The target was a type II toxin-antitoxin system YhaV family toxin from Gammaproteobacteria.

Target sequence: MSTAEVQICNGYELHTLNIFQDILFDLVDEAEKIMSKDPEHFHSHPKIKLLSAVFEAISASVPEDPNNNDFRQGLTLGKKYKSWRRVKKKLPPRYRLFFQFDNTPPKTIIYAWLNDDSTLRKAGAKTDVYKVFEKMLKNNTIPTSWGELMAEADPLKTEKESS

Starting minibinder: MTLEELEELYEEQFEIYEKFRPELSKLLRLPMIDALVLLKELIEFKESSDDDDSDDDEKEYEKILKRALSLVEIVHEAIEEIKRRQ

Modelled complex:
């Protein structure tokens, strides 16, 4: 019987929206290009630091306590979207990683979106990460309900076969 | 770990990465890349260490070291699983 194993960290199943998974895989591709060109100093590169910080957030920091006050964005997305969480502190400046979670078993975290260099945090700008994310919520590019998020997210899986 | 031990571990993990990366999905390459990044950071910390390092600096070093070693173990387990399938 063949099974795909969902990644579980600190009791949380890790799921991703496709838009976030595409961003993550693009960062891996970029990181490998950087490592190929500069095997001695790649770890200093801002994109490598971003990838490492994002991976540590999704696999360790967030699952340790997704309800931590550090992940609350207050009213930055307005009252309607107050429940959305984001990683700020451990990411490079001006990057935000948005997620939702549910403690109802099976406990699950859904990683939804990470901004890029064209959507860095810049208060008042149309390209500001929170303005862009809010627009994606309003036009349903990113689902806003837990049920819709679960339906669109894929489990973060490693391949495994049992025989 | 001594600086020499960290450097040896780093070189070993880099060789493993280069050898196995064509056979790994991008999801499995993530912990490999992060292990290499963390080991490089630990090496740099050891190279710049002096007698005025704070207790907080040493605590942070130990947290990063523990994380790096756990990623190395995860990577090795994944590679052993791949070898069994081949």

All structures and binding outcomes here were computational predictions, and none was measured.

## Mutant 1

Following Arg21Phe + Asp34Asn, the target was predicted to be bound worse than by the parent sequence. Binder Arg21, in helix 1, had formed a salt bridge with target Glu32, which phenylalanine could only rest against. Binder Tyr17 also lost Glu32. In helix 2, Asn34 kept the hydrogen bond to target Ser52 and replaced a like-charge approach to target Glu56 with another hydrogen bond. That looked favorable, making the losses at Glu32 the likelier cause.

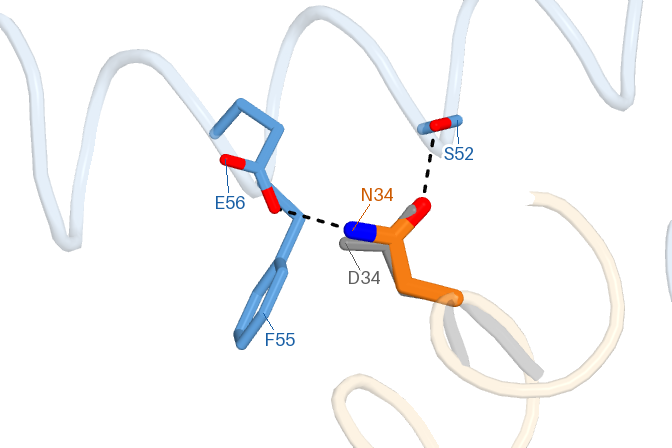
Asp34Asn beside target Ser52, Phe55 and Glu56, with the old side chain gray, the new one orange and target residues blue. Here and below, any dashes link polar atoms that lie close in one sampled model; the discussion ignores those that don't recur across predictions.

## Mutant 2

The Leu30Glu + Val37Thr mutant was a much weaker predicted binder than its parent. It could not be placed reliably on the target. In binder helix 2, Leu30 had nestled among target Leu24, Val28, Leu51 and Phe55, while Val37 had touched target Phe42. Both substitutions brought polarity to greasy surfaces, and burying a carboxylate was probably especially costly.

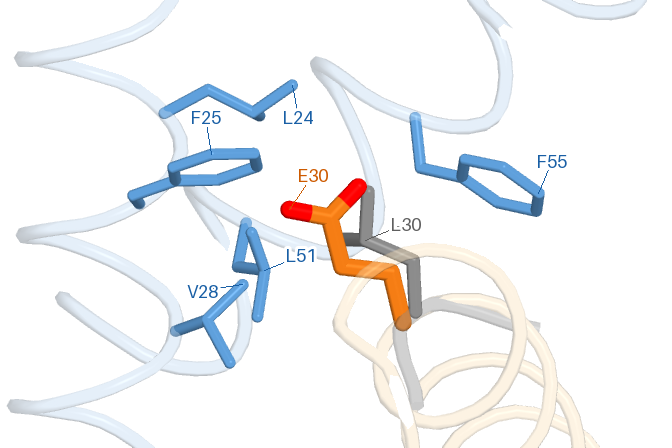
Leu30Glu, overlaid on the parent's pose, among target Leu24, Phe25, Val28, Leu51 and Phe55.

## Mutant 3

The binder bearing Arg21Trp + Arg67Asp was expected to stick far worse than the parent, and its position was uncertain. Binder Arg67, in helix 3, had made a salt bridge with target Glu56 and a hydrogen bond to target Ser59. Aspartate would likely repel that glutamate, while tryptophan could not replace binder Arg21's salt bridge to target Glu32.

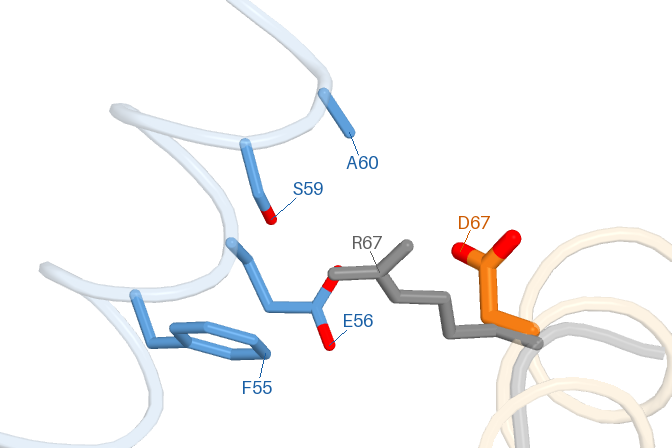
Arg67Asp with target Phe55, Glu56, Ser59 and Ala60.

## Mutant 4

For Tyr17Asp + Leu71Arg, predicted affinity declined sharply. No dependable complex emerged. Binder Tyr17, in helix 1, had hydrogen-bonded to target Glu32 and lain against it and Met35, and binder Leu71, in helix 3, had touched target Phe55. An acid facing an acid, and a charge replacing a hydrophobic contact, could each have hurt.

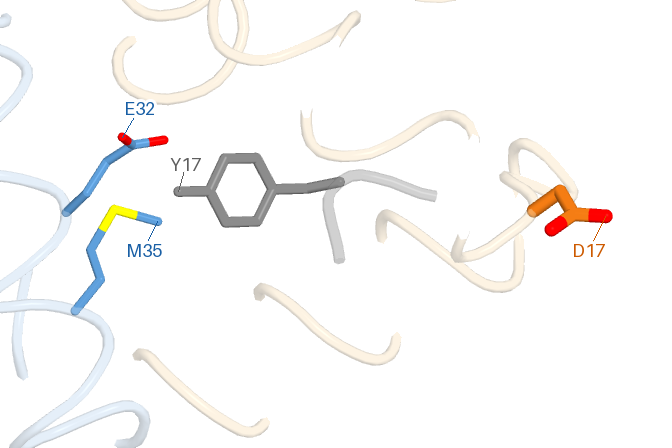
Tyr17Asp, superimposed on the parent's pose, near target Glu32 and Met35.

## Mutant 5

Tyr17Pro + Arg29Met left the modelled hold on the target much looser. The binding arrangement was unresolved. Binder Arg29, in helix 2, had been another salt-bridge partner of target Glu32, so these substitutions removed two polar interactions with one carboxylate. Proline, lacking a backbone NH, may also have disrupted helix 1.

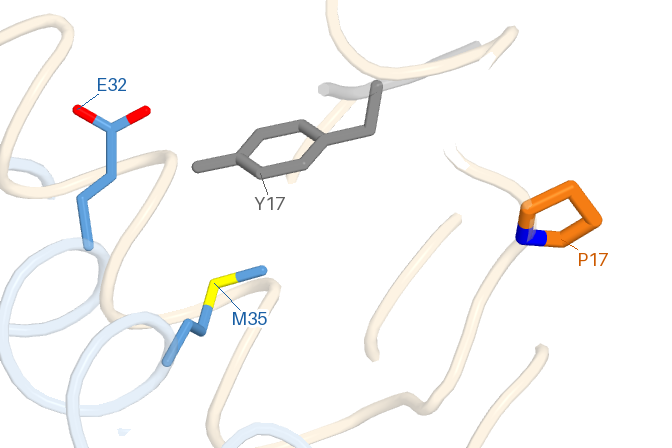
Tyr17Pro, placed in the parent's pose, beside target Glu32 and Met35.

## Mutant 6

Following Arg21Gln + Leu38Ile, the target was predicted to be bound about as well as before, and the parent sequence was kept. Binder Gln21 exchanged the salt bridge with target Glu32 for a hydrogen bond and packing, suggesting that a neutral donor could serve here. Binder residue 38, in helix 2, only grazed the target as either leucine or isoleucine.

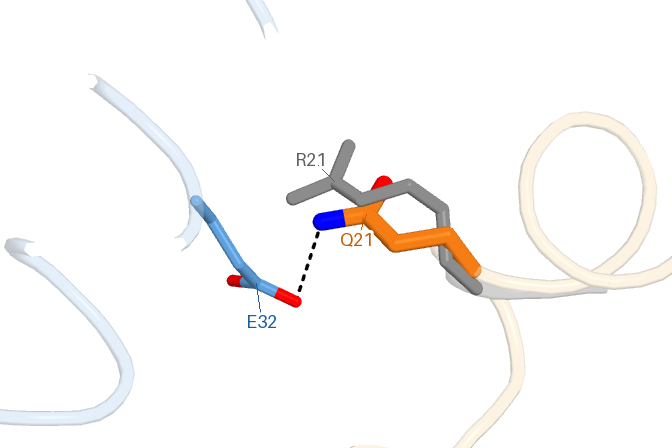
Arg21Gln next to target Glu32.

## Mutant 7

The Leu27Lys + Glu44Asn mutant was a weaker predicted binder than the parent. Both sites lay in binder helix 2. Leu27 had packed against target Phe25, Leu156 and Lys157, whereas lysine merely brushed target Thr158. Asn44 lost the glutamate's hydrogen bond and packing with target His43. Binder Tyr10 and Phe14 picked up contacts, but apparently too little to compensate.

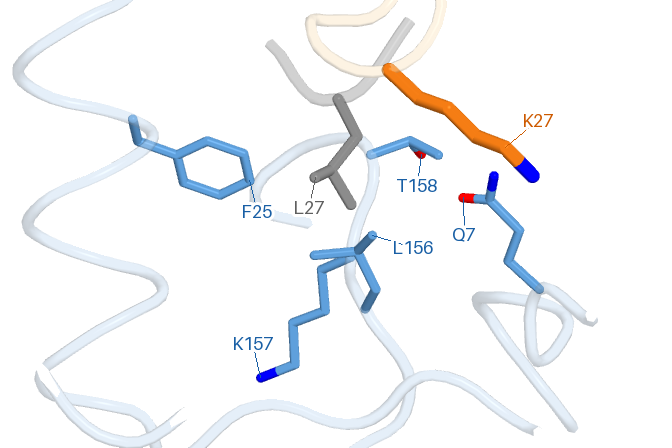
Leu27Lys with target Gln7, Phe25, Leu156, Lys157 and Thr158.

## Mutant 8

The binder bearing Leu30Lys + Arg85Ser was expected to stick far worse than the parent, with no trustworthy placement on the target. Binder Arg85, at the end of helix 3, had only skimmed target Glu159 and Glu161, so suspicion fell on position 30. Together with the glutamate mutant, this suggested that the hydrophobic patch around target Leu51 and Phe55 disfavored either charge.

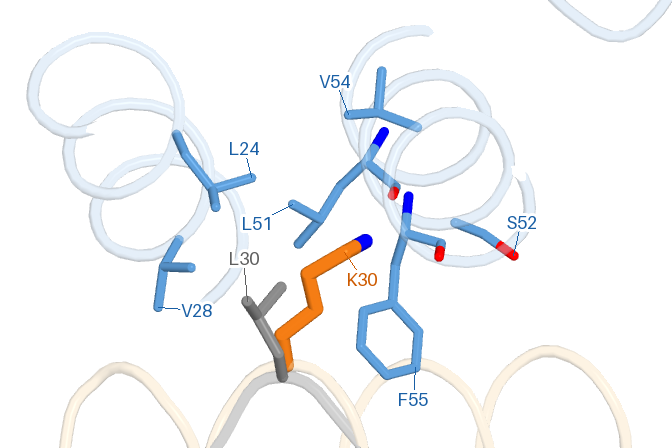
Leu30Lys, overlaid on the parent's pose, among target Leu24, Val28, Leu51, Ser52, Val54 and Phe55.

## Mutant 9

For Leu27Ile + Leu38Arg, predicted affinity held roughly steady, and neither substitution was carried forward. Binder Ile27 preserved hydrophobic packing with target Phe25 and Leu156. Binder Arg38 gained a hydrogen bond to target Ser52 and a salt bridge with Glu56, but binder Arg67 lost its own bridge to Glu56. One arginine seemed simply to have taken over from another.

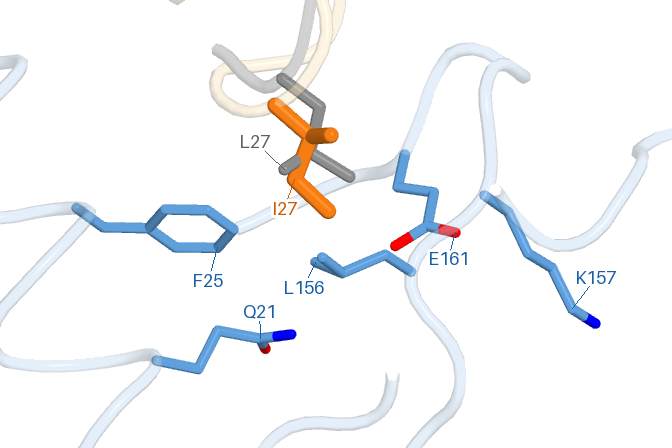
Leu27Ile with target Gln21, Phe25, Leu156, Lys157 and Glu161.

## Mutant 10

Phe20Tyr + Lys40Tyr left the modelled hold on the target tighter, and this mutant became the parent sequence. Binder residue 20, in helix 1, made no lasting target contact before or after. In helix 2, Tyr40 gave up the lysine's hydrogen bond to the target Glu40 backbone but still packed against target His43. Binder Tyr10 replaced Glu44 as a hydrogen-bonding and packing partner of His43, and binder Phe14 reached target Phe42. This aromatic cluster may have supplied the gain, though neither substitution was tested alone.

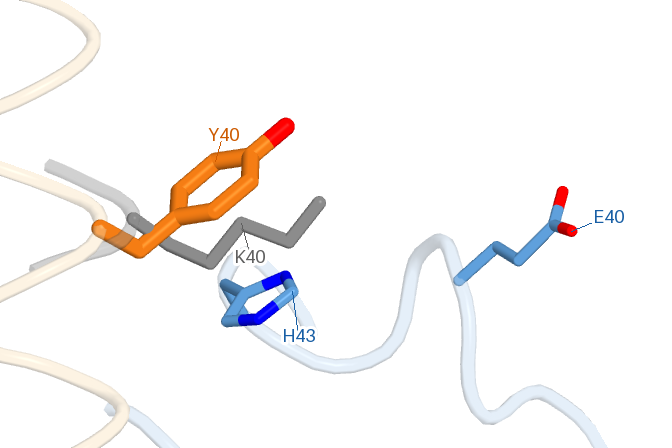
Lys40Tyr beside target Glu40 and His43.

## Mutant 11

Following Leu27Glu + Glu41Gln, the target was predicted to be bound far worse than by the new parent. Binder Glu27 still touched target Phe25 and Lys157, but lost Leu156 and met Thr158 and Glu159 instead. That put an acid beside both an aromatic ring and another acid, probably a poor exchange for leucine. Binder Gln41, also in helix 2, lost the glutamate's salt bridge with target Lys49.

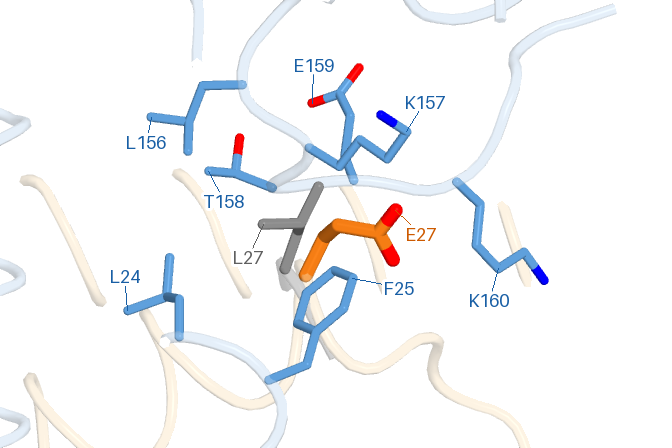
Leu27Glu with target Leu24, Phe25 and Leu156 through Lys160.

## Mutant 12

The Lys26Asn + Arg29Met mutant was a much weaker predicted binder than its parent. Early in binder helix 2, Asn26 lost the lysine's salt bridge to target Asp29 and its contact with target Val28. Binder Met29 touched target Val28 and Glu32 but could form no salt bridge. Binder Tyr17 also left Glu32, and binder Leu27 left target Phe25. New backbone hydrogen bonds to target Thr158 apparently could not offset these losses.

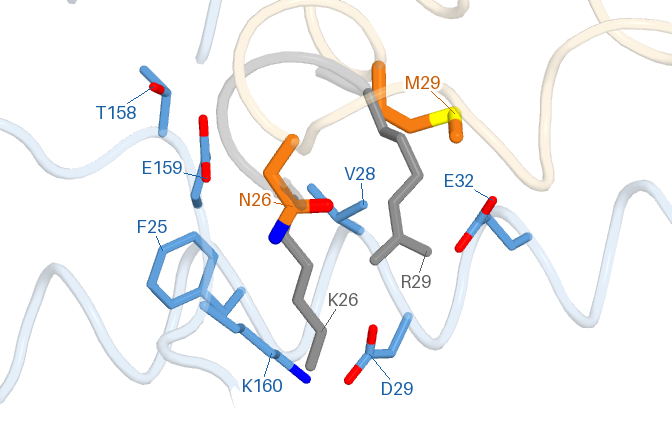
Lys26Asn + Arg29Met with target Phe25, Val28, Asp29, Glu32 and Thr158 through Lys160.

## Mutant 13

The binder bearing Tyr17Asp + Leu28Asp was expected to stick far worse than the parent, and its docking was uncertain. Aspartate again replaced the binder tyrosine that had bonded to target Glu32. Binder Leu28, in helix 2, had leaned on target Thr158 and Glu159. Both new carboxylates would therefore have faced glutamates, making repulsion a plausible explanation.

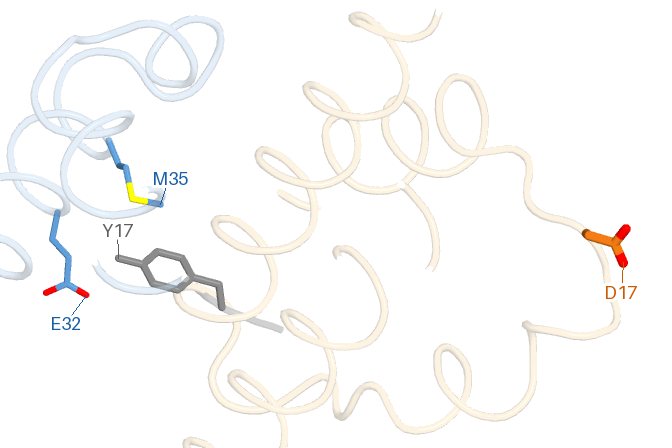
Tyr17Asp, superimposed on the parent's pose, facing target Glu32 and Met35.

## Mutant 14

For Lys63Ile + Glu81Asp, predicted affinity was essentially unchanged, so the parent stayed. Both sites were in binder helix 3. Ile63 removed a like-charge approach to target Lys90 but made no stable contact of its own, and residue 81 had none in either form. Any repulsion from the lysine was probably minor.

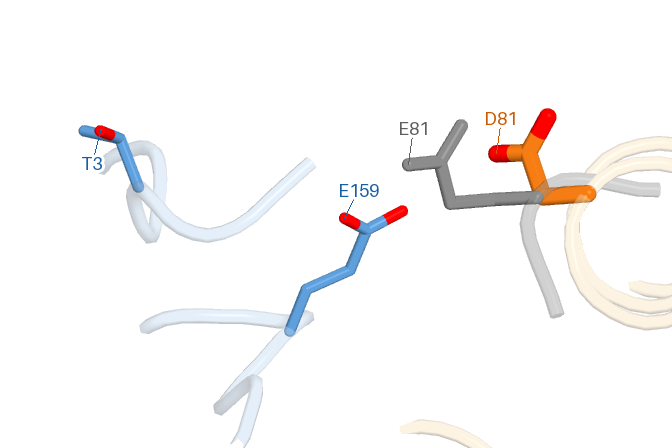
Glu81Asp with target Thr3 and Glu159.

## Mutant 15

Leu30Ala + Pro31Met left the modelled hold tighter than the parent's, and both substitutions were carried forward. Binder Ala30 kept target Phe55 but gave up Leu24, Val28 and Leu51. Binder Met31 touched Phe55, as the proline had. Meanwhile, binder Leu27 left target Phe25 and gained Gln7 and Phe55.

The contacts alone did not explain the gain. A smaller residue at 30 may have let helix 2 settle differently, or replacing proline may have relaxed its backbone, but the two effects were not separated.

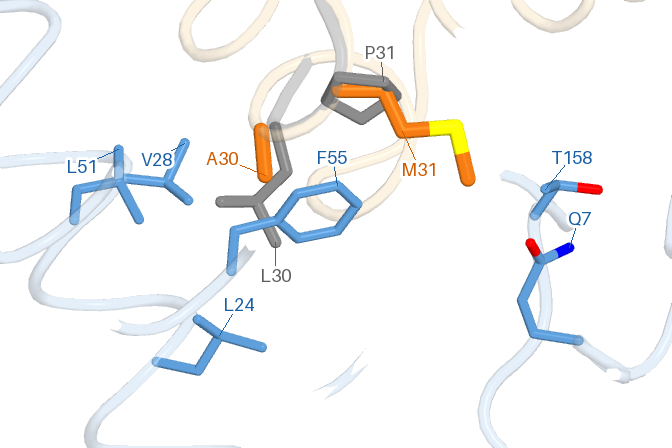
Leu30Ala + Pro31Met with target Gln7, Leu24, Val28, Leu51, Phe55 and Thr158.

## Mutant 16

Following Tyr17Ile + Arg67Val, the target was predicted to be bound worse than by the updated parent. Binder Ile17 no longer engaged target Glu32 or Met35. Binder Val67 scarcely reached target Glu56, losing both that salt bridge and the hydrogen bond to target Ser59. These branched hydrophobic residues seemed to lack the reach and polar tips that the two sites needed.

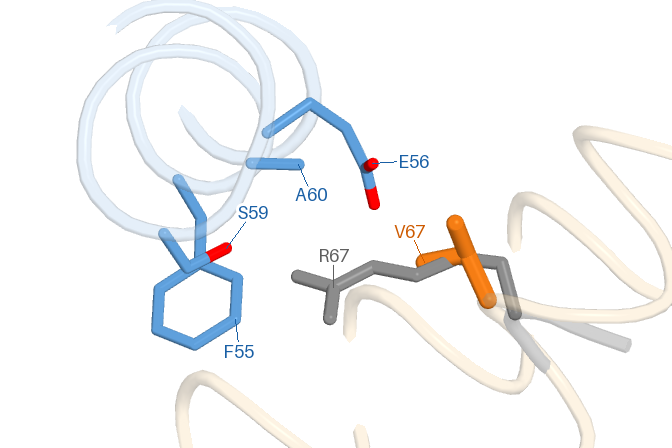
Arg67Val with target Phe55, Glu56, Ser59 and Ala60.

## Mutant 17

The Asp50Gly + Asp56Glu mutant was predicted to be neither appreciably stronger nor weaker than its parent, which was retained. Binder residue 50 sat in a loop and residue 56 in helix 3. Neither had a persistent target contact before or after, which probably explained the indifference.

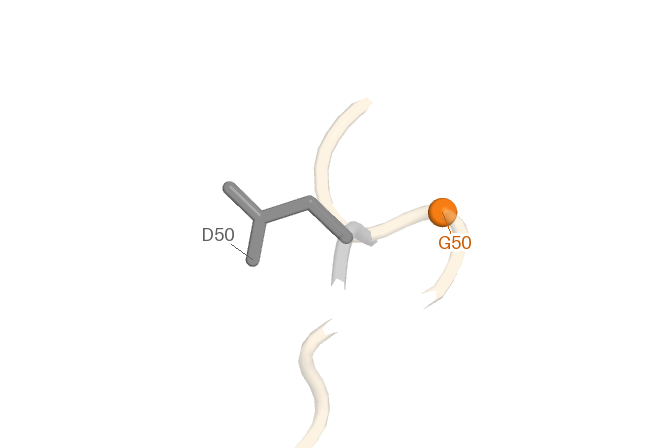
Asp50Gly, with no target residue near enough to be drawn.

## Mutant 18

The binder bearing Arg21Trp + Ala30Trp was expected to stick far worse than the parent. Binder Trp30 spread across target Leu24, Val28, Leu51, Val54, Phe55 and Ile58 and hydrogen-bonded to the Leu51 backbone. However, binder Leu27 lost its packing with target Phe55, and binder Asp34 with target Glu56, hinting that the large ring displaced its neighbors. Binder Trp21 also forfeited the salt bridge to target Glu32, so bulk at 30 could not be blamed alone.

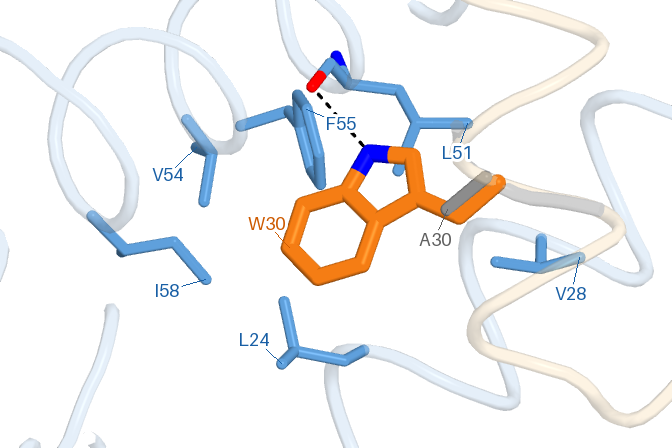
Ala30Trp among target Leu24, Val28, Leu51, Val54, Phe55 and Ile58.

## What the predictions favored

The best design was mutant 15, carrying Phe20Tyr + Leu30Ala + Pro31Met + Lys40Tyr. It had a confidently modelled interface and was predicted to bind far better than the starting minibinder.

Final sequence: MTLEELEELYEEQFEIYEKYRPELSKLLRAMMIDALVLLYELIEFKESSDDDDSDDDEKEYEKILKRALSLVEIVHEAIEEIKRRQ

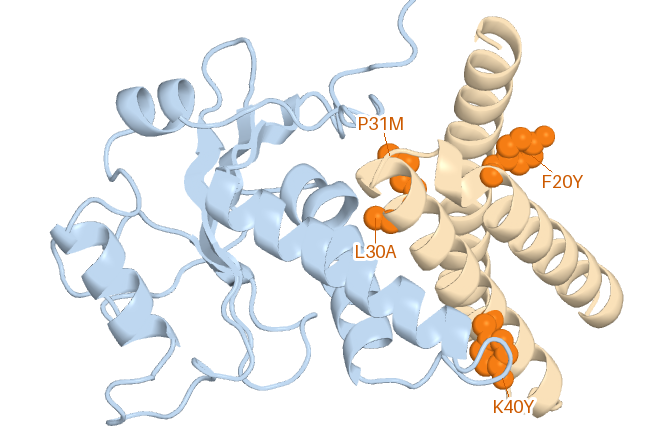
The final complex, with the target pale blue, the binder pale orange and side chains that differ from the start as orange spheres.

The predictions favored nonpolar side chains around target Phe55, supplied by binder Leu27, Ala30, Met31 and Leu71. At 27, isoleucine was also tolerated. At 30, alanine paired with Met31 did better than leucine with proline, so making more contacts was no guarantee of improvement.

The target's acidic residues favored long cationic or hydrogen-bonding partners: binder Tyr17, Arg21 and Arg29 for Glu32, binder Lys26 for Asp29, and binder Arg67 for Glu56. Glutamine was an acceptable alternative at 21. Around target Phe42 and His43, the preferred arrangement was aromatic, with binder Tyr10, Phe14 and Tyr40.

The changes to avoid, judging from these paired substitutions, were charges at binder positions 27 and 30, acids at 17, 28 and 67, aromatic rings at 21, and probably great bulk at 30. The predictions consistently disfavored leaving any of positions 17, 21 and 29 without a polar group suited to target Glu32.